Student: What is the target, and where does the antibody meet it? Here are the starting sequences.

Target: MTYTMEALSGNGQGVERGERFAPLVVRLVSEEDGNPVGGAVVSYFVDDSQGTGTDFHGGSPVRVTSTIDGTATTDVPLVAGDSAGQVTIRVTADSANCTLKLTVR

Antibody Fv: VH: QVQLVQSGAEVKKPGSSVKVSCKASGYTFNNSIINWVRQAPGQGLEYLGIIVVIFDFTNYNEKFKGRVTITADKSTSTAYMELSSLRSEDTAVYYCARSAYDGDANSDDDFVWGQGTMVTVSS VL: DVVMTQSPLSLPVTLGQPASISCRSSQSLVRSNGHTFLYWFQQRPGQSPRRLIYQASNRASGVPDRFSGSGSGTDFTLKISRVEAEDVGVYYCMQTKTLRPTFGQGTKLEIK

Co-folded model of the target and the binder:
Amino acid sequence: MTYTMEALSGNGQGVERGERFAPLVVRLVSEEDGNPVGGAVVSYFVDDSQGTGTDFHGGSPVRVTSTIDGTATTDVPLVAGDSAGQVTIRVTADSANCTLKLTVR
Amino acid sequence: QVQLVQSGAEVKKPGSSVKVSCKASGYTFNNSIINWVRQAPGQGLEYLGIIVVIFDFTNYNEKFKGRVTITADKSTSTAYMELSSLRSEDTAVYYCARSAYDGDANSDDDFVWGQGTMVTVSS
Amino acid sequence: DVVMTQSPLSLPVTLGQPASISCRSSQSLVRSNGHTFLYWFQQRPGQSPRRLIYQASNRASGVPDRFSGSGSGTDFTLKISRVEAEDVGVYYCMQTKTLRPTFGQGTKLEIK
């Protein structure tokens, strides 16, 4: 089954050092029938190439299961590190993916 | 049927580099995390780093202080690990292992290990 | 990094007797969705590691049912109900909750 993934909430956030980002929400839809994809495992990876120190509590990746409406929401806090910069969150489920850009101020 | 085949054993001098290959077959390479792990003689397993193939995204063990580089070639389903500025303590068997990031941990293609590549660093 | 601690590090066992290996993590390996990011591997002499147990308690395909895993949170156990000669080797627990997987020190199982 081929999916598409869309970021619904949380993209483009900026927070102060040490603060929490709001949850990141994505939605999966089947390309074959247009229906939401429930029960799929969605993985959120923190790409912290600028060295902000940002990560999820307990580390990354965070894995969550999509609900019947196709949405997946991060279920642990994502905490800004102690250095300002951009953080990229890379999200995938099977071959579907998207990217969210976050800022530590 | 999932298989990871690594390049052959290498003997290297201190200060040189080694590049170990890991060719995957029998599953979708792009849906993989390729893990690189080493084992010095008589010792336990030590993580070197990973690549999340679909993103070309790497994460390295800080112990190696930028000496390790992990890459992937999707067209040949092959991952590479290069370790530079070799020292005698880098003598070890180097393994690649495939893990799935999509949560299907009950699949036979999750945490499949290559056969290992012996790297000997001596003068 | 998540620290993984195994005990014992050396485990001599009489053929046909049970064996038990403990693994403890420095943080919980369970996420809120119930998934536990803990594996057990067997490494026979001269071989690559082989997956025995995934998600703390599920046997991998082809693993005999004398192997079982249990535990939750930070404390995990691998049990062998009756040790056979082919079970000789080193056993590792490993966490994958974080991108930087970490291993226990290994437990060397030997026949007395």
């Amino acid at each position: 089954m081929t999916y598409t993934m869309e970021a619904l909430s949380g993209n483009g956030q900026g927070v102060e050092r040490g603060e929490r980002f709001a949850p990141l929400v994505v939605r999966l839809v089947s390309e074959e029938d247009g229906n939401p994809v429930g029960g799929a495992v969605v993985s959120y990876f923190v790409d912290d190439s600028q060295g902000t120190g940002t990560d999820f509590h307990g580390g990354s990746p965070v894995r969550v299961t999509s609900t019947i409406d196709g949405t997946a929401t991060t279920d642990v806090p994502l905490v800004a590190g102690d250095s300002a910069g951009q953080v990229t969150i890379r999200v995938t489920a099977d071959s579907a993916n998207c990217t969210l850009k976050l800022t530590v101020r | 049927q999932v298989q990871l085949v690594q390049s052959g054993a290498e003997v290297k001098k201190p200060g040189s580099s080694v590049k170990v290959s890991c060719k995957a077959s029998g599953y979708t390479f792009n849906n993989s995390i390729i893990n690189w792990v080493r084992q010095a003689p008589g010792q336990g397993l030590e993580y070197l780093g990973i690549i999340v193939v679909i993103f070309d995204f790497t994460n390295y063990n800080e112990k190696f202080k930028g000496r390790v580089t992990i890459t992937a070639d999707k067209s040949t389903s092959t991952a590479y690990m290069e370790l530079s500025s070799l020292r005698s303590e880098d003598t070890a068997v180097y393994y690649c292992a495939r893990s799935a990031y999509d949560g299907d941990a009950n699949s036979d293609d999750d945490f499949v290990w290559g056969q290992g590549t012996m790297v000997t660093v001596s003068s | 990094d998540v620290v993984m601690t195994q005990s014992p590090l050396s485990l001599p066992v009489t053929l046909g007797q049970p064996a038990s290996i403990s693994c403890r993590s420095s943080q919980s390996l369970v996420r809120s969705n119930g998934h536990t990011f803990l594996y057990w591997f067997q490494q026979r002499p001269g071989q690559s590691p082989r997956r025995l147990i995934y998600q703390a308690s599920n046997r991998a395909s082809g693993v005999p049912d004398r192997f079982s895993g249990s535990g939750s949170g930070t404390d995990f156990t691998l049990k062998i109900s009756r040790v056979e000669a082919e079970d000789v080797g080193v056993y590792y627990c490993m966490q994958t909750k974080t991108l930087r997987p970490t291993f226990g020190q290994g437990t060397k199982l030997e026949i007395k």

Tutor: The target is a Big-1 domain-containing protein from Streptomyces. Its site spans strands bearing Phe45, Arg63, Arg90 and Thr92, and loops including Gly58 to Pro61, Asp94 and Ser95. All the structures and binding outcomes we discuss come from computation rather than experiment.

Antibody residues are marked HC for the heavy chain or LC for the light chain, and numbered sequentially along each. Every trial edits the best design so far, called the template, and is compared with it.

Student: The first trial is HC F55D. That CDR-H2 phenylalanine lies against target Arg90, Val91, Thr92 and Asn97. What happens?

Tutor: Computed binding goes down sharply, and no reliable bound arrangement emerges. Aspartate could in principle pair with target Arg90, but it probably cannot replace the ring's broad surface.

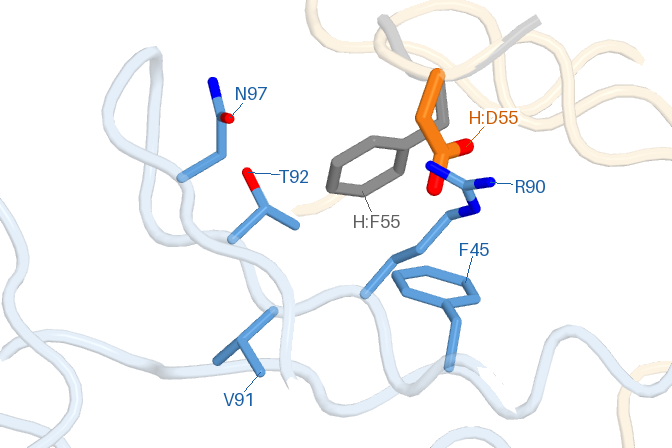
HC F55D is overlaid on the template's pose near target Arg90, Val91, Thr92 and Asn97, with the old side chain gray, the new one orange and target residues blue. In every panel, a dashed line is a polar contact in that particular model; the text goes by what most predictions agree on, which may be fewer bonds.

Student: Nearby, HC Phe57 rests on target Phe45 and Asp47. What about HC F57V?

Tutor: It is predicted to bind much more weakly, with its placement uncertain. Valine is hydrophobic too, but may be too short to reach those residues.

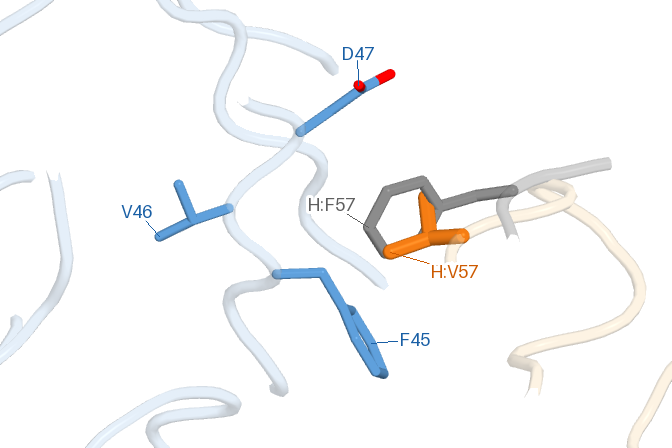
HC F57V is shown beside target Phe45, Val46 and Asp47.

Student: And HC F57N, replacing the same ring against target Phe45 and Asp47?

Tutor: Computed binding again falls a long way. The new contacts cannot be trusted, but a small polar amide is plausibly a poor substitute for aromatic packing.

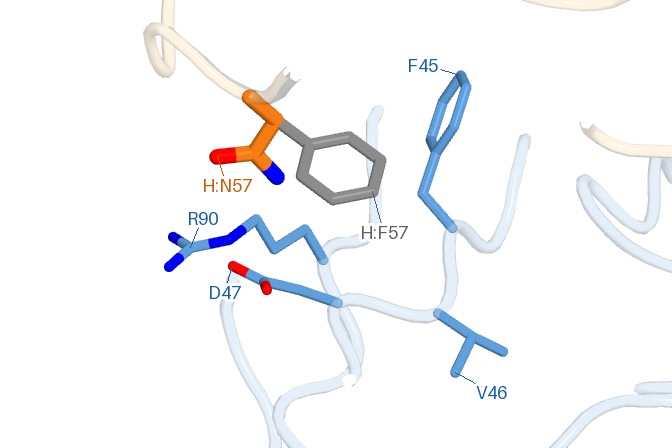
HC F57N is laid onto the template's pose near target Phe45, Asp47 and Arg90.

Student: In CDR-H3, HC Asp102 sits near target Asp94, another negative charge. How does HC D102V fare?

Tutor: Computed binding goes down, although the edit removes a possible repulsion. The modelled complex is too uncertain to show why.

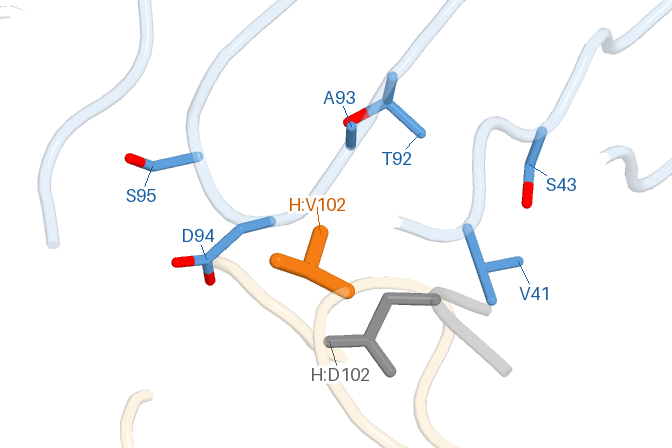
HC D102V is superimposed on the template's pose near target Val41, Ser43 and Asp94.

Student: What if HC D102F replaces that acid near target Asp94 with a ring?

Tutor: That variant is predicted to bind far more weakly, and has no dependable placement. Both hydrophobic replacements lose, so the aspartate may support the loop's shape or hydration in a way that outweighs any repulsion.

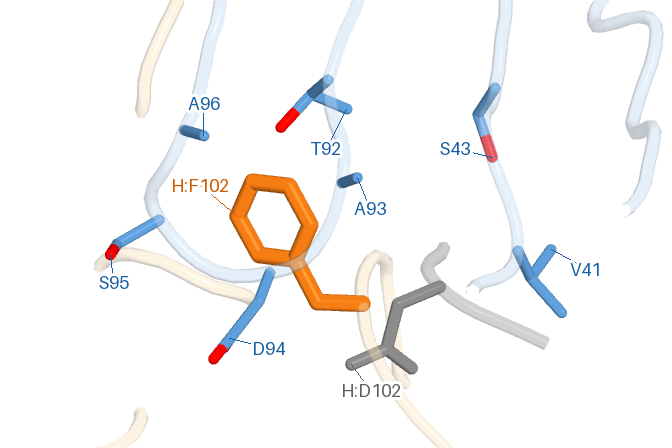
HC D102F is laid onto the template's pose beside target Val41, Thr92 and Asp94.

Student: Next is HC G103E/N106T, also in CDR-H3. The glycine just grazes target Val41, and the asparagine has no consistent partner.

Tutor: Computed binding goes down, so the starting design remains the template. The bound geometry is unclear. Losing glycine's flexibility might matter, but the two edits cannot be separated.

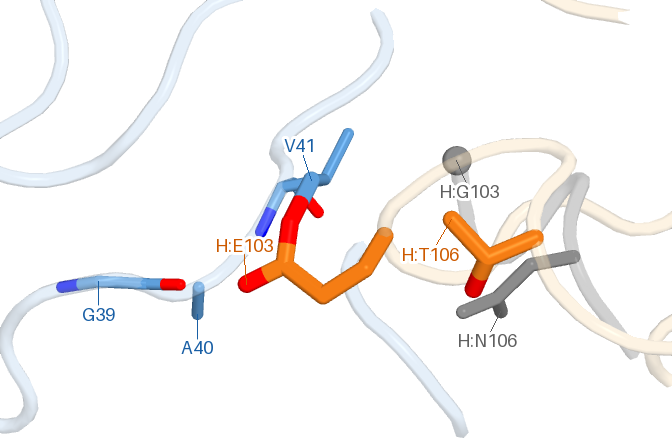
HC G103E/N106T appears with target Gly39, Ala40 and Val41.

Student: In CDR-L1, LC Arg31 hydrogen-bonds to the backbone of target Gly59 and Pro61 and leans on Val62. What does LC R31Q do?

Tutor: Computed binding goes up greatly, and this becomes the template. Glutamine bonds to the backbone of target Pro61 and Arg63, and both bonds to and rests against the Arg63 side chain. LC Asn33 loses its bond to that arginine's backbone, and LC Leu99 its packing on target Ser60. A neutral amide that donates and accepts hydrogen bonds probably suits target Arg63 better than another positive charge.

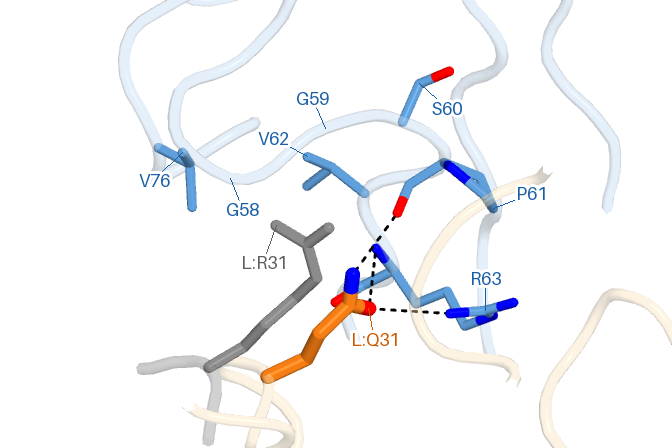
LC R31Q is shown with target Gly59, Pro61, Val62 and Arg63.

Student: HC Phe57 now touches target Arg90 as well as Phe45 and Asp47. How about HC F57Y?

Tutor: It is predicted to bind much more weakly, without a credible docked structure. Tyrosine adds only a hydroxyl, so perhaps this spot lacks room or a partner for that group.

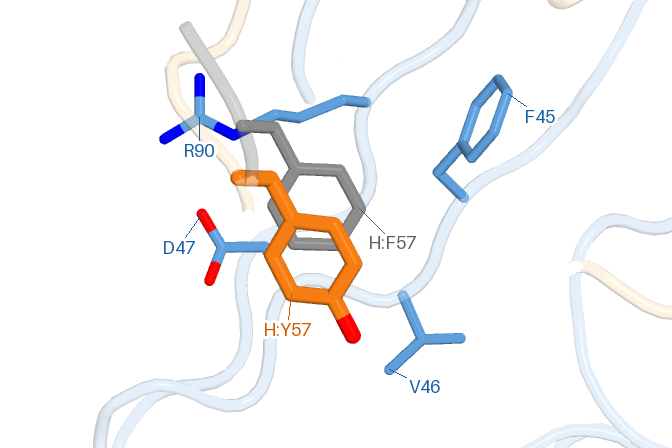
HC F57Y is drawn beside target Phe45, Asp47 and Arg90.

Student: Then comes HC N31L/A100S. The CDR-H1 asparagine hydrogen-bonds to target Asp94 and lies against it and Ser95, while the CDR-H3 alanine has no regular target contact.

Tutor: Computed binding goes up, and both edits enter the template. Leucine touches target Ser95 without the hydrogen bond, and serine makes no lasting contact. Leucine may be cheaper to bury than an amide, but this trial alone cannot assign credit.

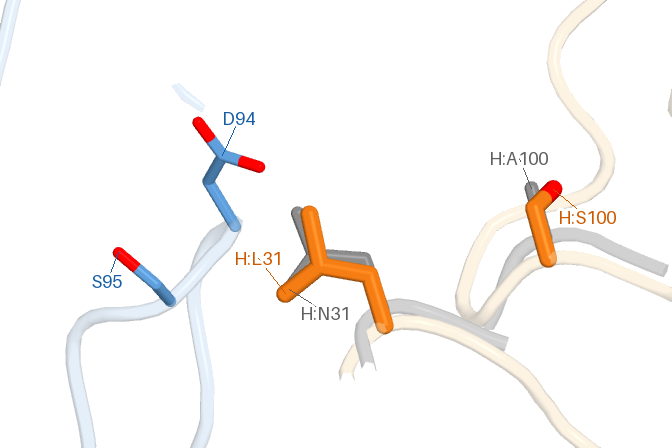
HC N31L/A100S appears with target Asp94 and Ser95.

Student: What about HC F55M/LC F37I? The HC ring covers target Arg90, Val91, Thr92 and Asn97, and the LC ring, in CDR-L1, meets target Arg63.

Tutor: Computed binding drops steeply. Methionine reaches target Phe45, Arg90 and Thr92 but misses Val91 and Asn97, while isoleucine finds no stable partner. LC Gln27 also loses target Gly58, and LC Lys97 its bond to target Arg63. Losing flat aromatic surfaces probably hurts, though either edit could dominate.

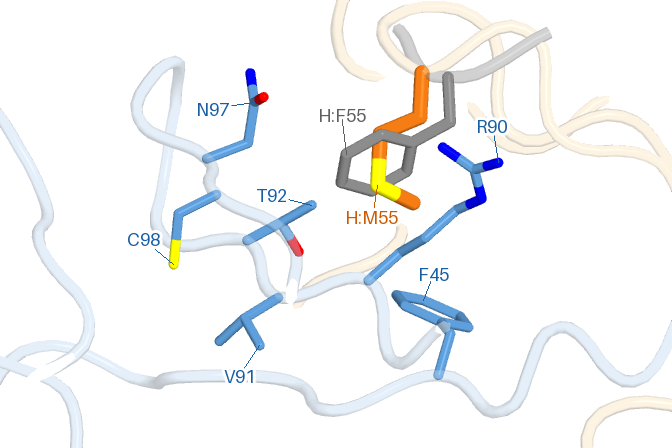
HC F55M is shown among target Phe45, Arg90, Val91, Thr92 and Asn97.

Student: Next is LC Q31I/K97Y. The glutamine bonds to target Pro61 and Arg63, and the CDR-L3 lysine uses its backbone to bond to that arginine.

Tutor: The pair is predicted to bind far more weakly. Isoleucine rests on target Val41 and Arg63 without hydrogen bonds, while tyrosine keeps the backbone bond. CDR-L1 gains contacts with target Val41 and Thr65, but CDR-H2 loses some with target Arg90, Val91 and Ser95, suggesting that the antibody shifts unfavorably.

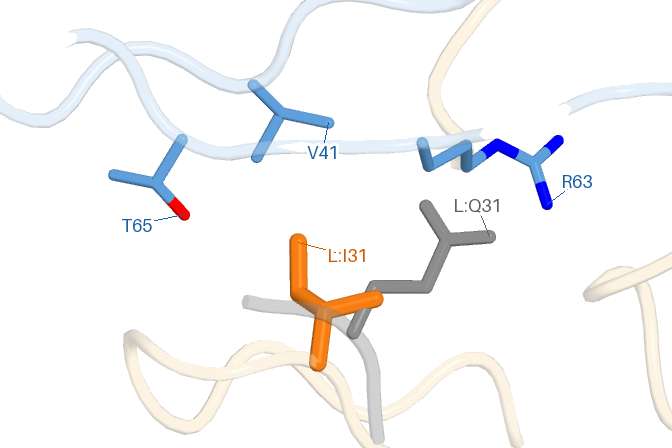
LC Q31I appears near target Val41, Arg63 and Thr65, with the template laid onto the new pose.

Student: And LC Q31V/K97L, replacing those same partners of target Pro61 and Arg63?

Tutor: Computed binding goes down heavily here too. Valine only brushes target Arg63, leucine skims target Ser60, Pro61 and Arg63, and the same CDR-H2 contacts disappear. Losing glutamine's hydrogen bonds is a plausible shared cause, but neither trial isolates it.

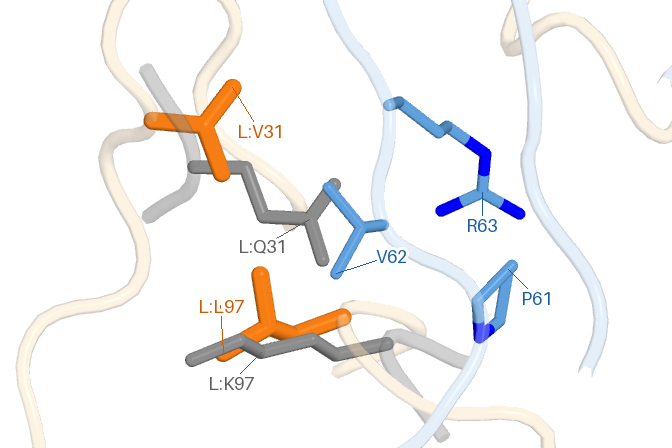
LC Q31V/K97L is drawn with target Pro61, Val62 and Arg63.

Student: HC F55D/F57V replaces both CDR-H2 rings, one on target Arg90, Val91, Thr92 and Asn97, the other on target Phe45, Asp47 and Arg90. What follows?

Tutor: It is predicted to bind much more weakly, and its position on the target is unresolved. Each edit is damaging alone, and together they presumably strip away much of this loop's packing.

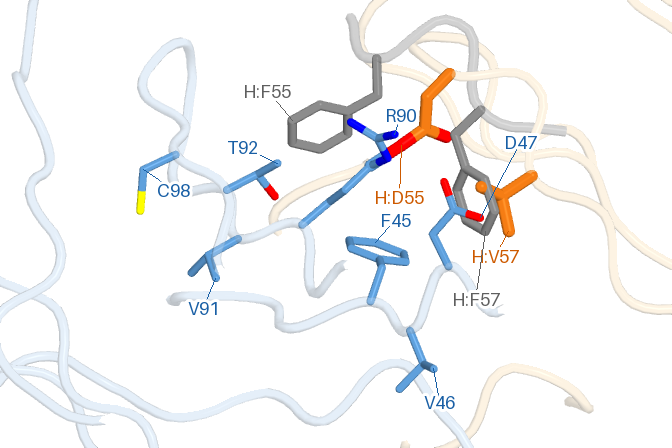
HC F55D/F57V is shown near target Phe45, Asp47, Arg90 and Thr92.

Student: HC L31N restores asparagine where leucine touches target Ser95, leaving HC Ser100 in place. What is the result?

Tutor: Computed binding goes down, which shows that leucine itself contributes in this template. Asparagine also touches target Ser95, so the contacts do not explain the difference.

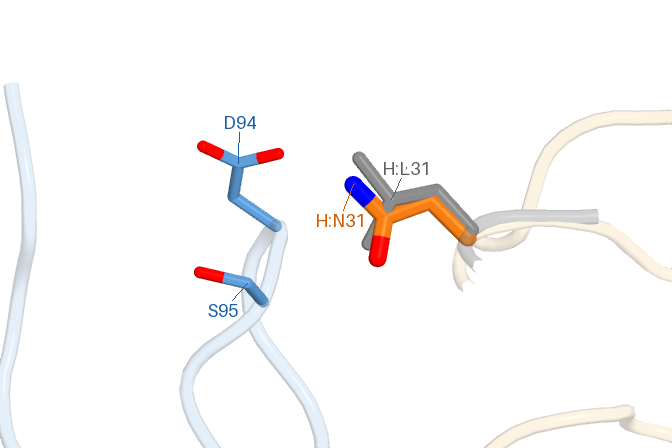
HC L31N appears beside target Asp94 and Ser95.

Student: In CDR-L3, LC Leu99 sits against target Phe45 and shares a backbone-to-backbone hydrogen bond with target Ser60. How does LC L99Q do?

Tutor: Computed binding is about unchanged, and the template keeps leucine. Glutamine preserves both interactions, adds packing on target Ser60 and Pro61, and bonds to the backbone of target Val46. The cost of taking its amide out of water may cancel those gains.

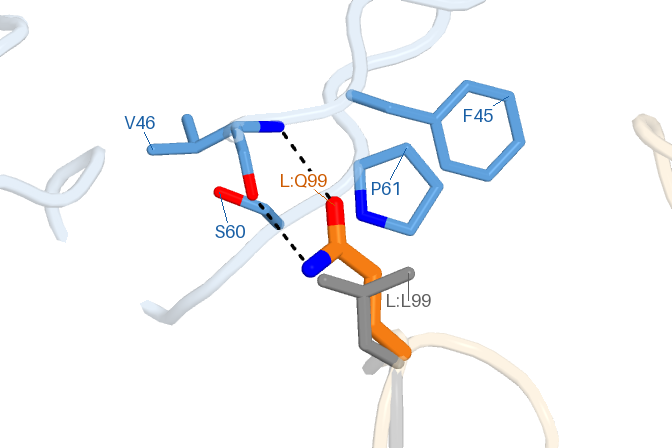
LC L99Q is shown with target Phe45, Val46, Ser60 and Pro61.

Student: In CDR-H3, HC Tyr101 lies against target Phe45, Thr92 and Asp94. What about HC Y101V?

Tutor: It is predicted to bind more tightly and becomes the template. Valine still touches target Phe45 and Thr92, and its backbone bonds to target Ser43 and Arg63. The HC Asp102 backbone also bonds to that arginine, and HC Phe55 reaches target Phe45, though LC Gln27 loses target Gly58 and LC Gln31 its packing on target Arg63. The smaller side chain may let the loop settle better, although tyrosine makes the same backbone bonds in the starting design.

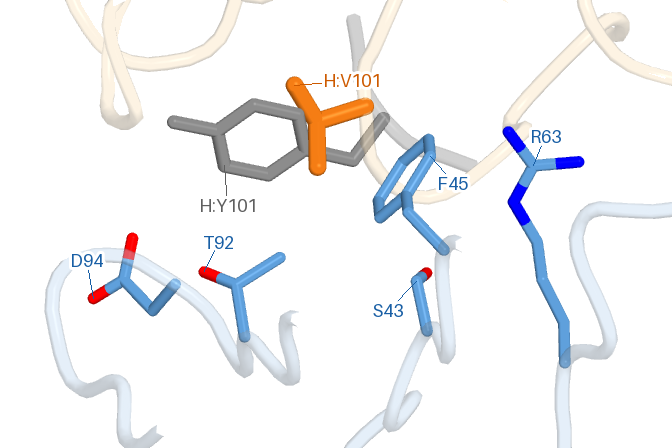
HC Y101V is drawn among target Ser43, Phe45, Arg63, Thr92 and Asp94.

Student: Its neighbor, HC Ser100, makes only glancing contact with target Arg63. What does HC S100D do?

Tutor: Computed binding goes down, so serine stays. Despite its opposite charge, aspartate scarcely reaches target Arg63 either. The contacts offer no explanation, though another charge might disturb this already acidic loop.

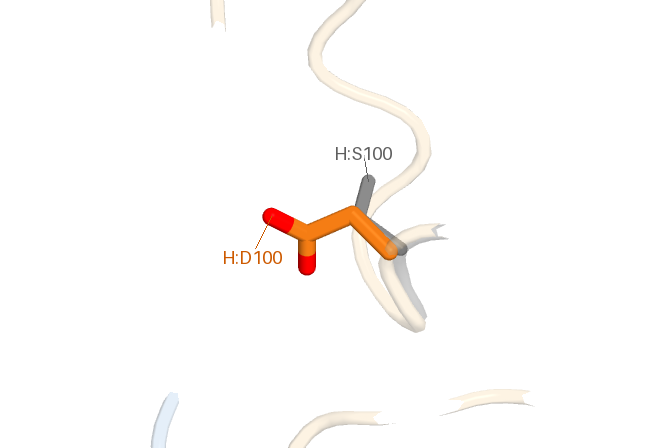
HC S100D is shown with no target residue close enough to draw.

Student: HC Phe55 now touches target Phe45 along with Arg90, Val91, Thr92 and Asn97. How does HC F55D fare on this template?

Tutor: Once more it is predicted to bind far more weakly, with no trustworthy bound structure. The gains elsewhere apparently cannot compensate for losing this ring.

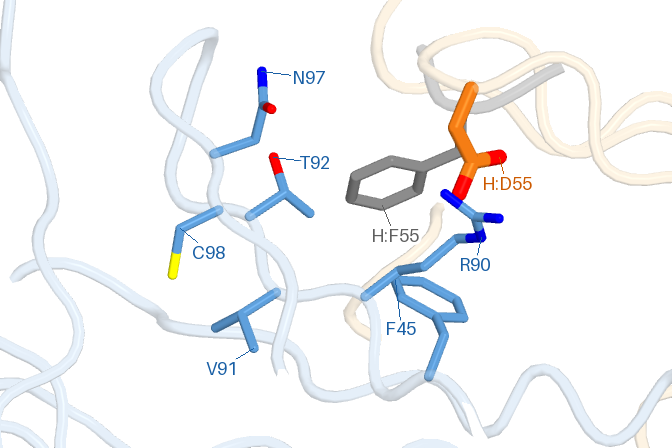
HC F55D is overlaid on the template's pose near target Phe45, Arg90, Thr92 and Asn97.

Student: Which design is best overall?

Tutor: The one carrying HC N31L/A100S/Y101V and LC R31Q. It is predicted to bind far more tightly than the start, with a confidently modelled interface.

Its sequence is: VH: QVQLVQSGAEVKKPGSSVKVSCKASGYTFNLSIINWVRQAPGQGLEYLGIIVVIFDFTNYNEKFKGRVTITADKSTSTAYMELSSLRSEDTAVYYCARSSVDGDANSDDDFVWGQGTMVTVSS VL: DVVMTQSPLSLPVTLGQPASISCRSSQSLVQSNGHTFLYWFQQRPGQSPRRLIYQASNRASGVPDRFSGSGSGTDFTLKISRVEAEDVGVYYCMQTKTLRPTFGQGTKLEIK

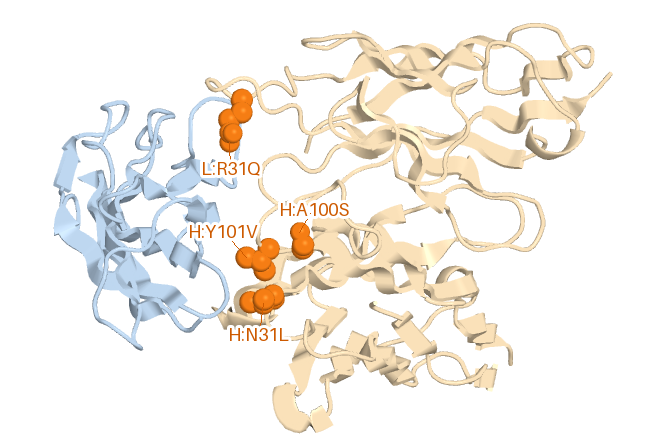
The whole final complex is shown with the target pale blue, the antibody pale orange and the side chains changed by HC N31L/A100S/Y101V and LC R31Q as orange spheres.

Student: So what does this target want from a binder?

Tutor: The predictions favor phenylalanines at HC 55 and 57, covering the target's strands around Phe45, Asp47 and Arg90 to Thr92. They favor compact, hydrophobic valine at HC 101, with its backbone bonding to target Ser43 and Arg63, and leucine over asparagine at HC 31, beside target Asp94 and Ser95. At LC 31 they prefer neutral glutamine, hydrogen-bonding to the target backbone around Pro61. LC 99 accepts leucine or glutamine.

They argue against replacing either CDR-H2 ring, even with tyrosine at HC 57, and against hydrophobic residues at HC 102 or aspartate at HC 100. Bulky or hydrophobic replacements at LC 31 and 97 also fare poorly together. Neither an apparent charge match nor extra contacts are enough to ensure tighter predicted binding.